# Designing a minibinder against Vagococcus MepB

Target, the MepB protein from Vagococcus: MQNKITERLAKLSKELNKSIDIVKFEKQNEEYAGAIIELSGVLTRYRLAKVTPKKVGLFVAFWEKDSQNKNKPYDLDRSPDYLMIEVEEEKNRGLFLFDQSVLKTKGIYSTANSKGKMAIRVYPEWSHDLNKQATQTQKWQLNYFNSFTIK

Starting binder: MDLEEVEFKLIEIAQKYGEPDIEYLKKVLGDDPEAREEMIKMLKAELEREDLDDFTREGVEIVLKAVEELSQQ

Modelled complex:
């Protein structure tokens, strides 16, 4: 699994024309290619989201074990500057690059006043036929989205 | 059995696929009515949380319905 993650990040580095260095793998999230990287020197958490049957959008998880071996969301103040989520569905590819401000505002990472999330669904620009909730989620997520779709 | 870990996995699958993992549910809770009753209490407590978002609520509701249906059989 780690070799596949390394190969994928090498491809992404070329596509972005940015250096990517792997700092460590986040093994508890290996299903989503979990890693901490430096994206042109900026510390970034990386995930590859999954296409799921029968449900629009892509699913991704980001959680860790606490000292009691219990699952918990990541903490904002101990997390990298960015959360990068790569998406690929058929011919379409892209990424979401979420900064600390939106990770706080949308309650994705934990703060003193808010418990974060351990998973989300992301909706790239090509996701269609969304219900009202998913449409609202896509609307804000697309502010952080860039497509690599070749055409 | 760590019911918190079971709850996490059940909710994650429901969030991921939009439907319950009936096979896993029966495997871990099918022969344990006390565990099922405790799971129901845990899931209902989650639904009462003030900070519960719609995405998490959907997954919890899917799992709760499945556990309740299993307990009625």
């Amino acid at each position: 699994m780690q070799n596949k993650i390394t190969e994928r990040l090498a491809k992404l580095s070329k596509e972005l024309n940015k250096s990517i260095d792997i700092v460590k793998f986040e093994k508890q999230n290996e299903e989503y290619a979990g890693a901490i990287i430096e994206l042109s020197g900026v510390l970034t958490r990386y995930r590859l989201a999954k296409v799921t049957p029968k449900k629009v959008g892509l699913f991704v998880a980001f959680w860790e074990k606490d000292s009691q071996n219990k699952n918990k969301p990541y903490d904002l103040d101990r997390s990298p500057d960015y959360l990068m989520i790569e998406v690929e569905e058929e011919k379409n590819r892209g990424l979401f690059l979420f900064d600390q401000s939106v990770l706080k505002t949308k309650g994705i990472y934990s703060t003193a006043n808010s418990k974060g999330k351990m998973a989300i669904r992301v909706y790239p620009e090509w996701s269609h036929d969304l219900n009202k909730q998913a449409t609202q989620t896509q609307k804000w997520q697309l502010n952080y989205f860039n497509s690599f779709t070749i055409k | 059995m760590d019911l918190e870990e079971v709850e996490f996995k059940l909710i994650e699958i429901a969030q991921k696929y939009g439907e319950p993992d009936i096979e896993y549910l029966k495997k871990v809770l099918g022969d344990d009515p006390e565990a099922r009753e405790e799971m129901i209490k845990m899931l209902k407590a989650e639904l009462e949380r003030e900070d519960l978002d719609d995405f998490t609520r959907e997954g919890v509701e899917i799992v709760l319905k499945a556990v309740e249906e299993l307990s009625q059989q």

All structures and binding effects described here come from computation, not experiment.

## Helix 4 and the binder's loops

Round 1. Binder Phe55, in helix 4, packs against target Phe59, Ala119 and Ile120. What does Phe55→Leu do?

Result: Predicted binding is improved, and this design becomes the current lead. Leucine keeps Ala119 and Ile120 but leaves Phe59, while binder Asp53 loses its salt bridge to target Lys117. A smaller hydrophobic group may fit more easily here.

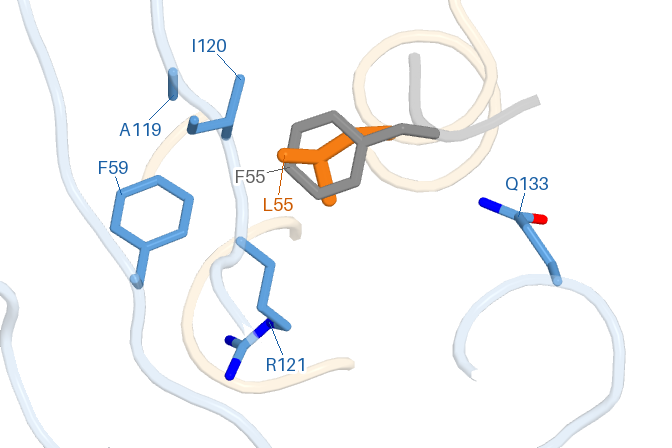
Phe55→Leu near target Phe59, Ala119 and Ile120, with the old side chain gray, the new one orange and target residues blue. Throughout, dashed lines are the polar contacts of just the one model drawn; the text goes by what most predictions agree on, which may be fewer bonds.

Round 2. Binder Asp53, in a loop, rests against target Lys117. How does Asp53→Gly fare?

Result: Predicted binding is much weaker, with no reliable bound arrangement. Glycine removes a negative charge beside the lysine and may also loosen the loop.

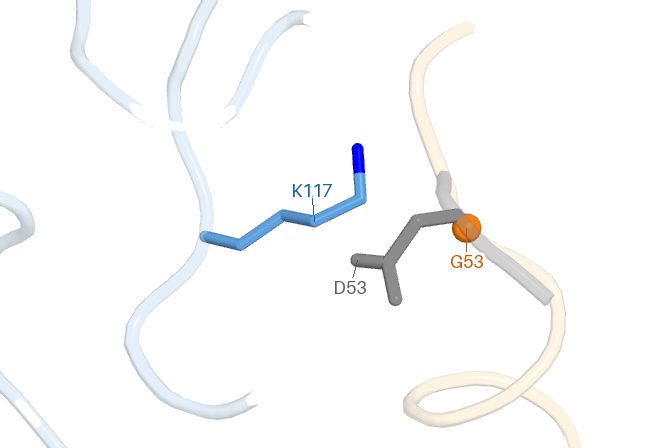
Asp53→Gly beside target Lys117.

Round 3. Binder Tyr17, in helix 1, contacts target Pro53, and the binder's loop residue Glu19 forms a salt bridge with target Lys54. What follows from Tyr17→Arg with Glu19→Arg?

Result: The predicted effect is strongly negative, and the binder's placement becomes uncertain. Two new positive charges may be repelled by this lysine-rich target loop, though their effects cannot be separated.

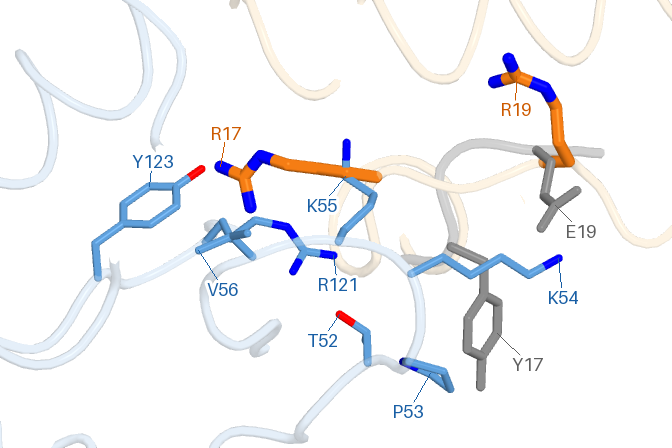
Tyr17→Arg and Glu19→Arg, overlaid on the earlier pose, near target Pro53, Lys54 and Lys55.

## Helix 1 and the target's strands and lysines

Round 4. Binder Glu12, in helix 1, touches target Phe59, hydrogen-bonds to target Tyr32 and lies near target Glu31. Does Glu12→Met help or hurt?

Result: The variant is a better predicted binder and takes over as the current lead. Methionine packs against target Phe59, Ala61 and Ala119, although binder Leu55 loses touch with Ala119. Covering this nonpolar patch and removing repulsion from Glu31 probably outweigh the lost hydrogen bond.

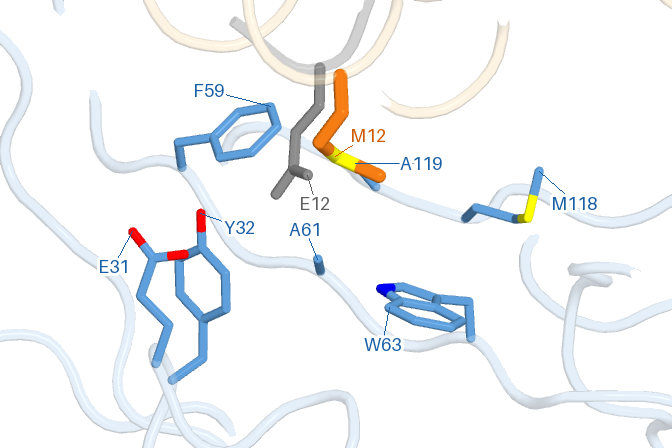
Glu12→Met among target Glu31, Tyr32, Phe59, Ala61 and Ala119.

Round 5. Binder Glu4, early in helix 1, makes a salt bridge with target Lys70. What happens with Glu4→Gln?

Result: Predicted binding is essentially unchanged, so the current lead keeps Glu4. Glutamine still lies against Lys70 and hydrogen-bonds to it, suggesting that a neutral polar partner is enough.

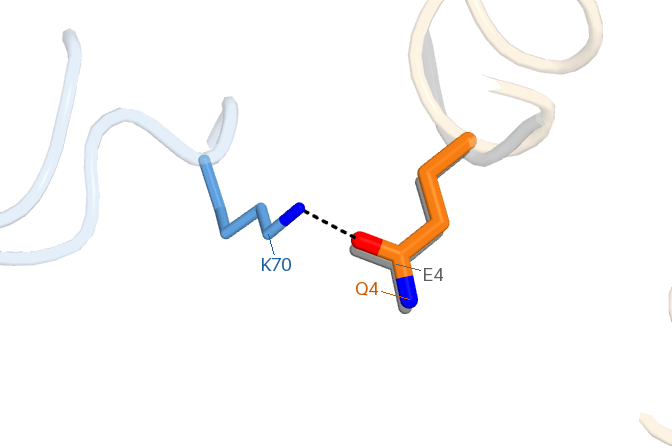
Glu4→Gln beside target Lys70.

Round 6. The binder's loop residue Asp53 still sits against target Lys117. What is the effect of Asp53→Gln?

Result: The change is computed to be highly unfavorable, even though glutamine also contacts Lys117. Together with the glycine variant, this suggests that aspartate's charge, or the way its short side chain shapes the loop, matters more than contact alone.

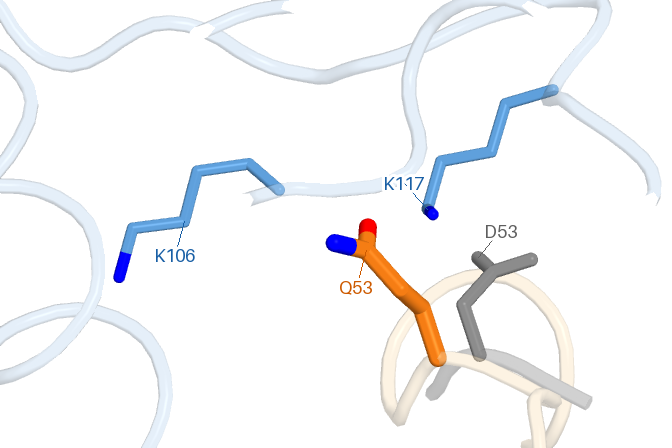
Asp53→Gln near target Lys106 and Lys117.

Round 7. Binder Met12 covers target Phe59, Ala61 and Ala119. How does Met12→Pro compare?

Result: Predicted binding is sharply reduced, and no dependable complex emerges. Proline lacks methionine's reach and cannot donate a backbone hydrogen bond, so it probably distorts helix 1.

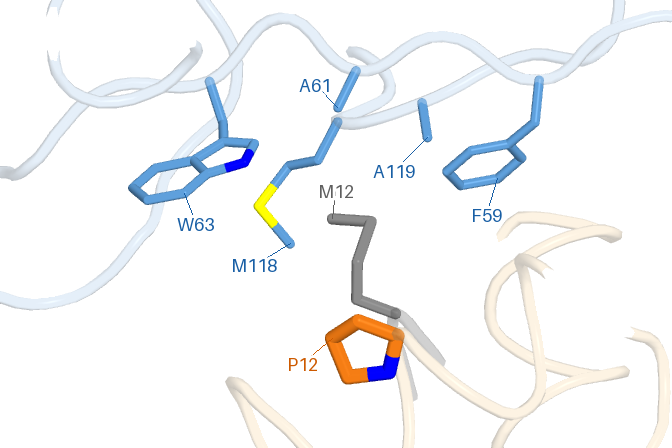
Met12→Pro near target Phe59, Ala61 and Ala119.

Round 8. Binder Glu19 now only grazes target Lys54, while binder Glu58, in helix 4, forms a salt bridge with target Lys55. What do Glu19→Lys and Glu58→Phe do together?

Result: The predicted effect is negative. Binder Lys19 finds no stable partner, and binder Phe58 hardly reaches target Lys55. Losing acids beside these lysines is a plausible cause, but either change could be responsible.

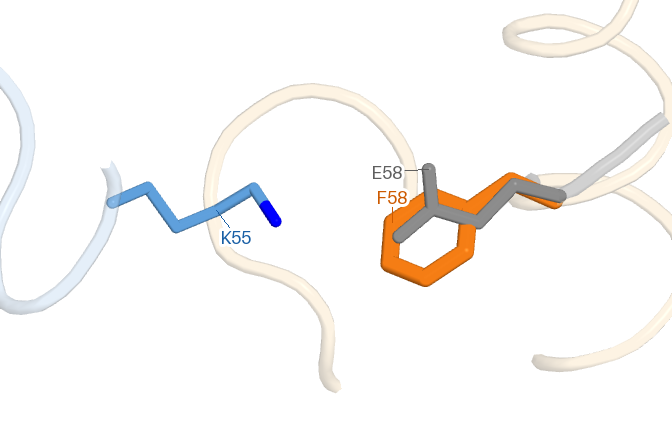
Glu58→Phe beside target Lys55.

## The end of helix 1 and the facing target surface

Round 9. Binder Tyr17 leans on target Pro53. What comes of Tyr17→Phe?

Result: Predicted binding is about the same, and the change is not carried forward. Phenylalanine keeps the Pro53 contact, and binder Leu55 regains target Ala119. The tyrosine hydroxyl appears dispensable.

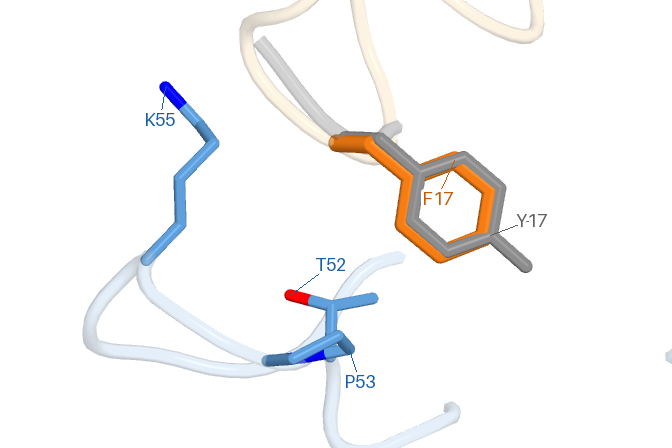
Tyr17→Phe near target Thr52, Pro53 and Lys55.

Round 10. Binder Lys16, in helix 1, forms a salt bridge with target Glu31 but lies near target Lys50. It also touches the target's Thr52 and Phe59 and makes a backbone hydrogen bond with its Arg121. How does Lys16→Glu fare?

Result: This is a poorer predicted binder. Glutamate pairs with Lys50, hydrogen-bonds to target Tyr32 and keeps Phe59 and Arg121, but it loses Thr52 and brings a like charge near Glu31. Binder Met12 also slips off target Ala61. Pairing with Glu31 seems the more useful option.

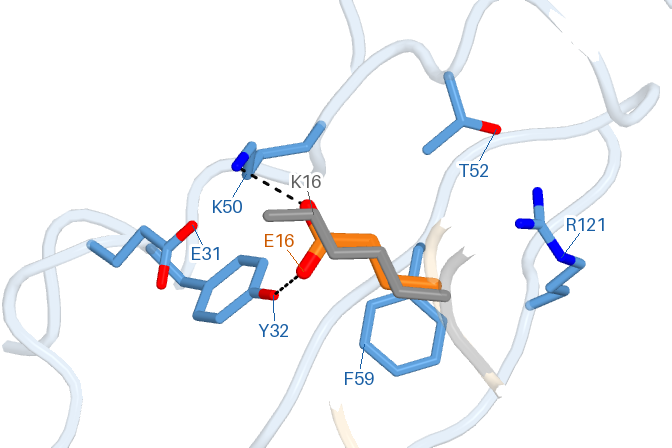
Lys16→Glu among target Glu31, Tyr32, Lys50, Thr52, Phe59 and Arg121.

Round 11. The binder's loop residues Gly18 and Asp51 just brush target Lys55 and Lys115, respectively. What happens with Gly18→Val and Asp51→Glu?

Result: The pair is computed to be very unfavorable, leaving the binding position unresolved. Such light contacts do not explain this. Valine may strain a turn that needs glycine, but that change is not tested alone.

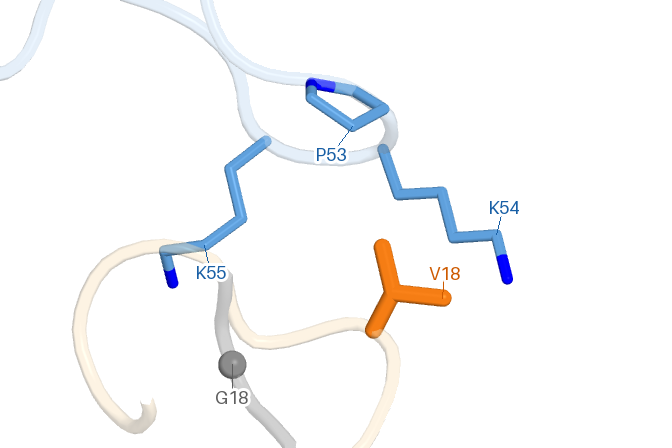
Gly18→Val, overlaid on the earlier pose, near target Pro53, Lys54 and Lys55.

Round 12. Binder Gln15, in helix 1, packs against target Phe59. What does Gln15→Leu do?

Result: Predicted binding is weaker. Leucine still contacts Phe59, while binder Met12 loses target Ala61. Hydrophobicity alone is evidently not enough, and leucine's branched shape may fit poorly.

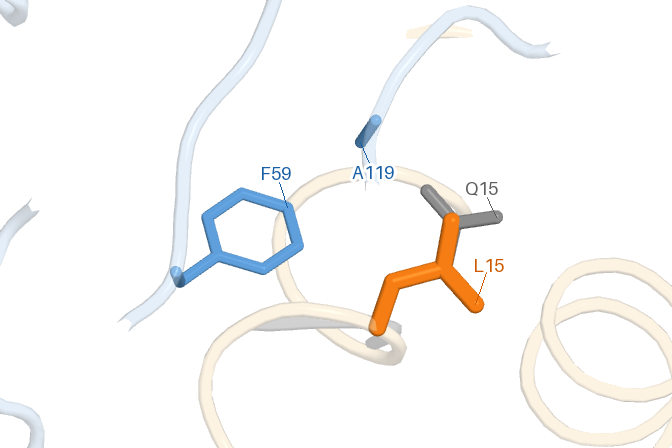
Gln15→Leu near target Phe59 and Ala119.

## The target's Phe59 patch and its polar surroundings

Round 13. Binder Glu5, in helix 1, forms a salt bridge with target Lys65 and a hydrogen bond with target Asn71. What is the effect of Glu5→Asp?

Result: Predicted binding is reduced. Both interactions survive, so the contacts offer no explanation. Aspartate's shorter reach or lower helix propensity may be the cost.

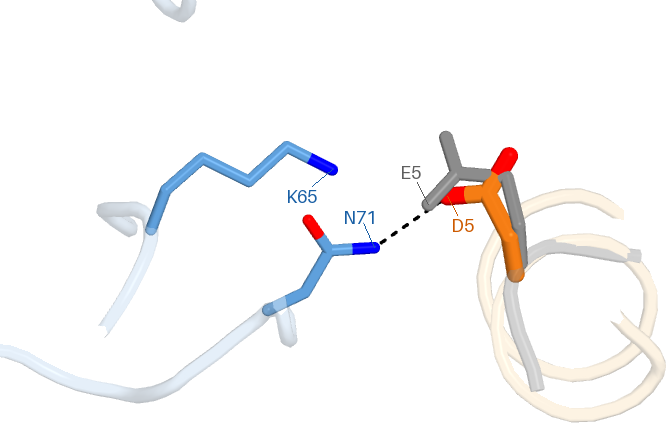
Glu5→Asp beside target Lys65 and Asn71.

Round 14. Binder Gln15 touches target Phe59, and binder Asp54, in helix 4, packs against and hydrogen-bonds to target Gln133. How do Gln15→Tyr and Asp54→Ser fare together?

Result: The variant is a far poorer predicted binder, with no trustworthy docking position. Tyrosine may crowd the Phe59 patch, and serine may fall short of Gln133. This round cannot distinguish the two.

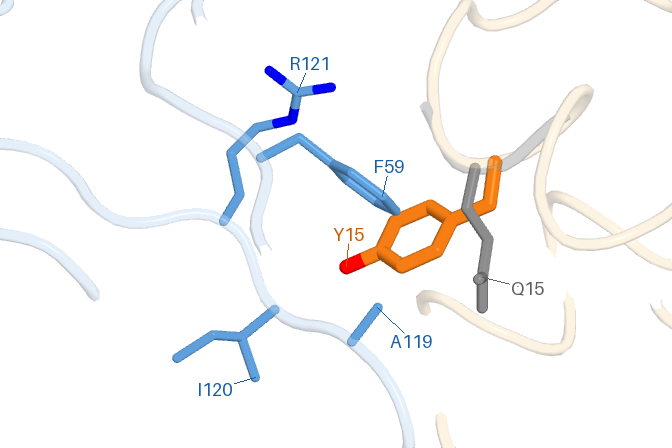
Gln15→Tyr near target Phe59, Ala119, Ile120 and Arg121.

Round 15. In helix 1, binder Ile13 has no lasting contact with the target, while binder Gln15 meets target Phe59. What follows from Ile13→Glu with Gln15→Met?

Result: Predicted binding is stronger, and both changes enter the current lead. Glu13 also makes no lasting contact, and Met15 packs against Phe59. Binder Met12 loses target Ala61, so that contact seems nonessential. Unbranched methionine may suit the patch, and the added acid may complement a lysine-rich target, but neither can be credited alone.

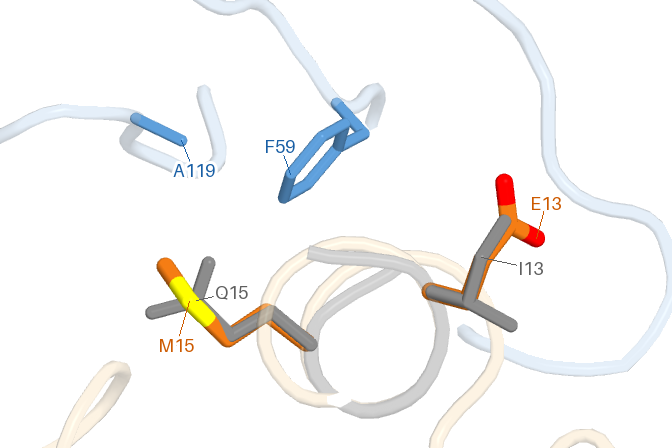
Gln15→Met and Ile13→Glu, with target Phe59 and Ala119.

Round 16. Binder Glu5 bonds with target Lys65 and Asn71, and binder Tyr17 now rests on target Thr52. What do Glu5→Leu and Tyr17→Trp do?

Result: Their combined predicted effect is negative. Tryptophan touches target Lys50 as well as Thr52, but leucine gives up both polar bonds and only skims Asn71. Those lost bonds are a likely cost, though tryptophan may contribute too.

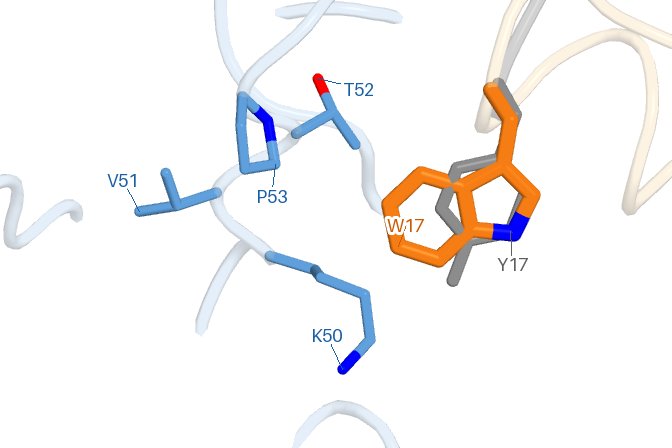
Tyr17→Trp near target Lys50, Thr52 and Pro53.

Round 17. Binder Asp2, in the loop before helix 1, lightly touches target Lys70. How does Asp2→Glu compare?

Result: The change is computed to be unfavorable. Glutamate makes no persistent target contact, but losing so light a touch explains little. Aspartate may be better at capping the start of the helix.

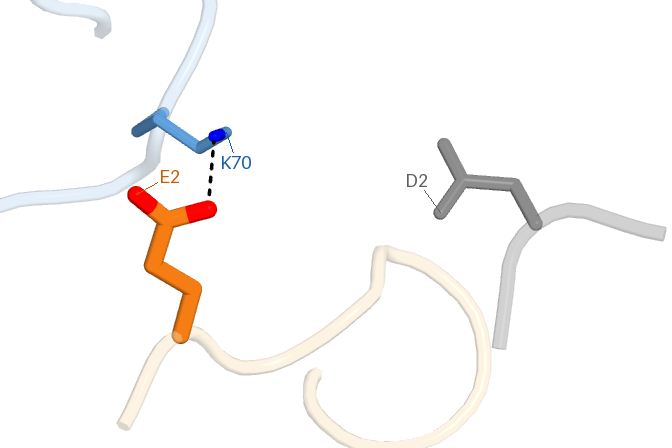
Asp2→Glu beside target Lys70, with the old binder overlaid on the new pose.

Round 18. Binder Met15 lies against target Phe59. What happens with Met15→Tyr?

Result: Predicted binding is greatly reduced. Tyrosine keeps Phe59 and adds contact with target Ala119 and a backbone hydrogen bond with target Arg121, so lost contacts are not the reason. Alongside the leucine and earlier tyrosine variants, this suggests that the site prefers a slender, flexible side chain.

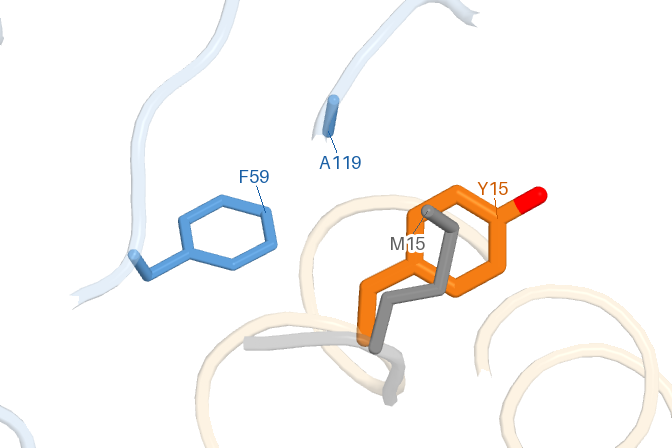
Met15→Tyr near target Phe59 and Ala119.

Round 19. Binder Phe8, in helix 1, packs against target Trp63, Asn71 and Met118, and binder Tyr17 touches target Thr52. What comes of Phe8→Lys with Tyr17→Trp?

Result: Predicted binding is weaker. Lysine keeps Met118 and hydrogen-bonds to the Asn71 backbone but leaves Trp63, while tryptophan spans target Lys50, Thr52 and Pro53. Binder Glu4 and Glu5 lose their salt bridges. Glu5 shifts toward target Lys70 and the Asn71 backbone, and binder Asp2 pairs with Lys70. Losing the aromatic ring at position 8 may unsettle this end of the helix, but tryptophan's share is unknown.

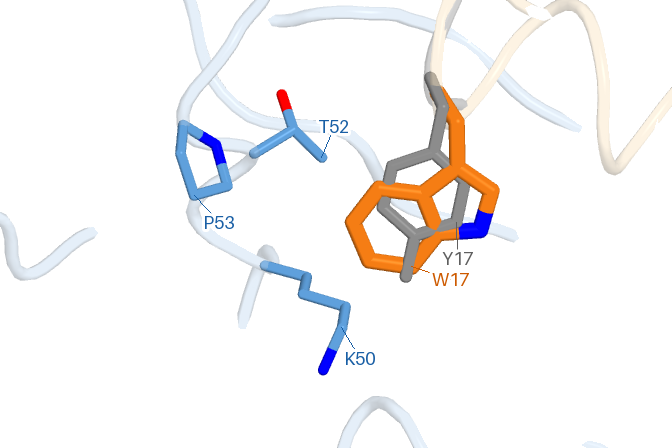
Tyr17→Trp beside target Lys50, Thr52 and Pro53.

## What MepB wants from a binder

The best design comes from round 15 and carries Glu12→Met, Ile13→Glu, Gln15→Met and Phe55→Leu. Its predicted binding is much stronger than the starting binder's, and its interface is modelled with confidence.

Final binder: MDLEEVEFKLIMEAMKYGEPDIEYLKKVLGDDPEAREEMIKMLKAELEREDLDDLTREGVEIVLKAVEELSQQ

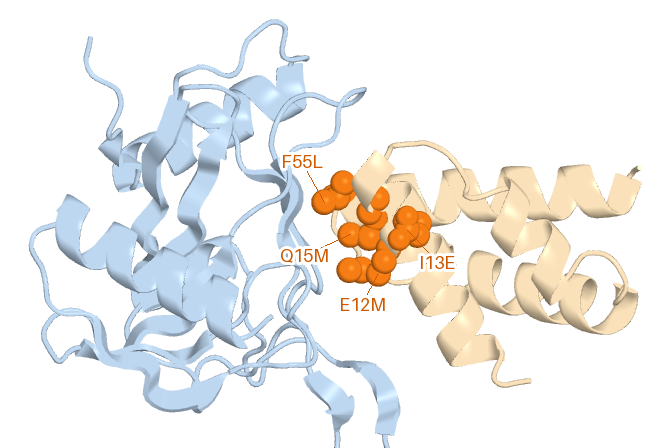
The whole final complex, with the target pale blue, the binder pale orange and side chains that differ from the start as orange spheres.

The predictions favor a hydrophobic center with modestly sized side chains. Binder Met12 and Met15 cover target Phe59, with Met12 also reaching Ala119, and binder Leu55 packs against target Ile120 and Arg121. Beside them, binder Phe8 lies on target Trp63 and Met118. The benefit of Met15 is seen only together with Glu13.

Around this center, the predictions favor matched charges: binder Glu5 with target Lys65, binder Lys16 with target Glu31, binder Asp53 beside target Lys117 and, less certainly, binder Glu58 with target Lys55. Binder position 4 accepts glutamate or glutamine, and position 17 accepts tyrosine or phenylalanine.

The predictions argue against proline at binder position 12, leucine or tyrosine at 15, glutamate at 16, and glycine or glutamine at 53. Even swapping one acid for the other is computed to be unfavorable at 2 and 5. Paired changes also suggest caution with tryptophan at 17, replacing Gly18, and adding positive charge near the target's Lys54 and Lys55.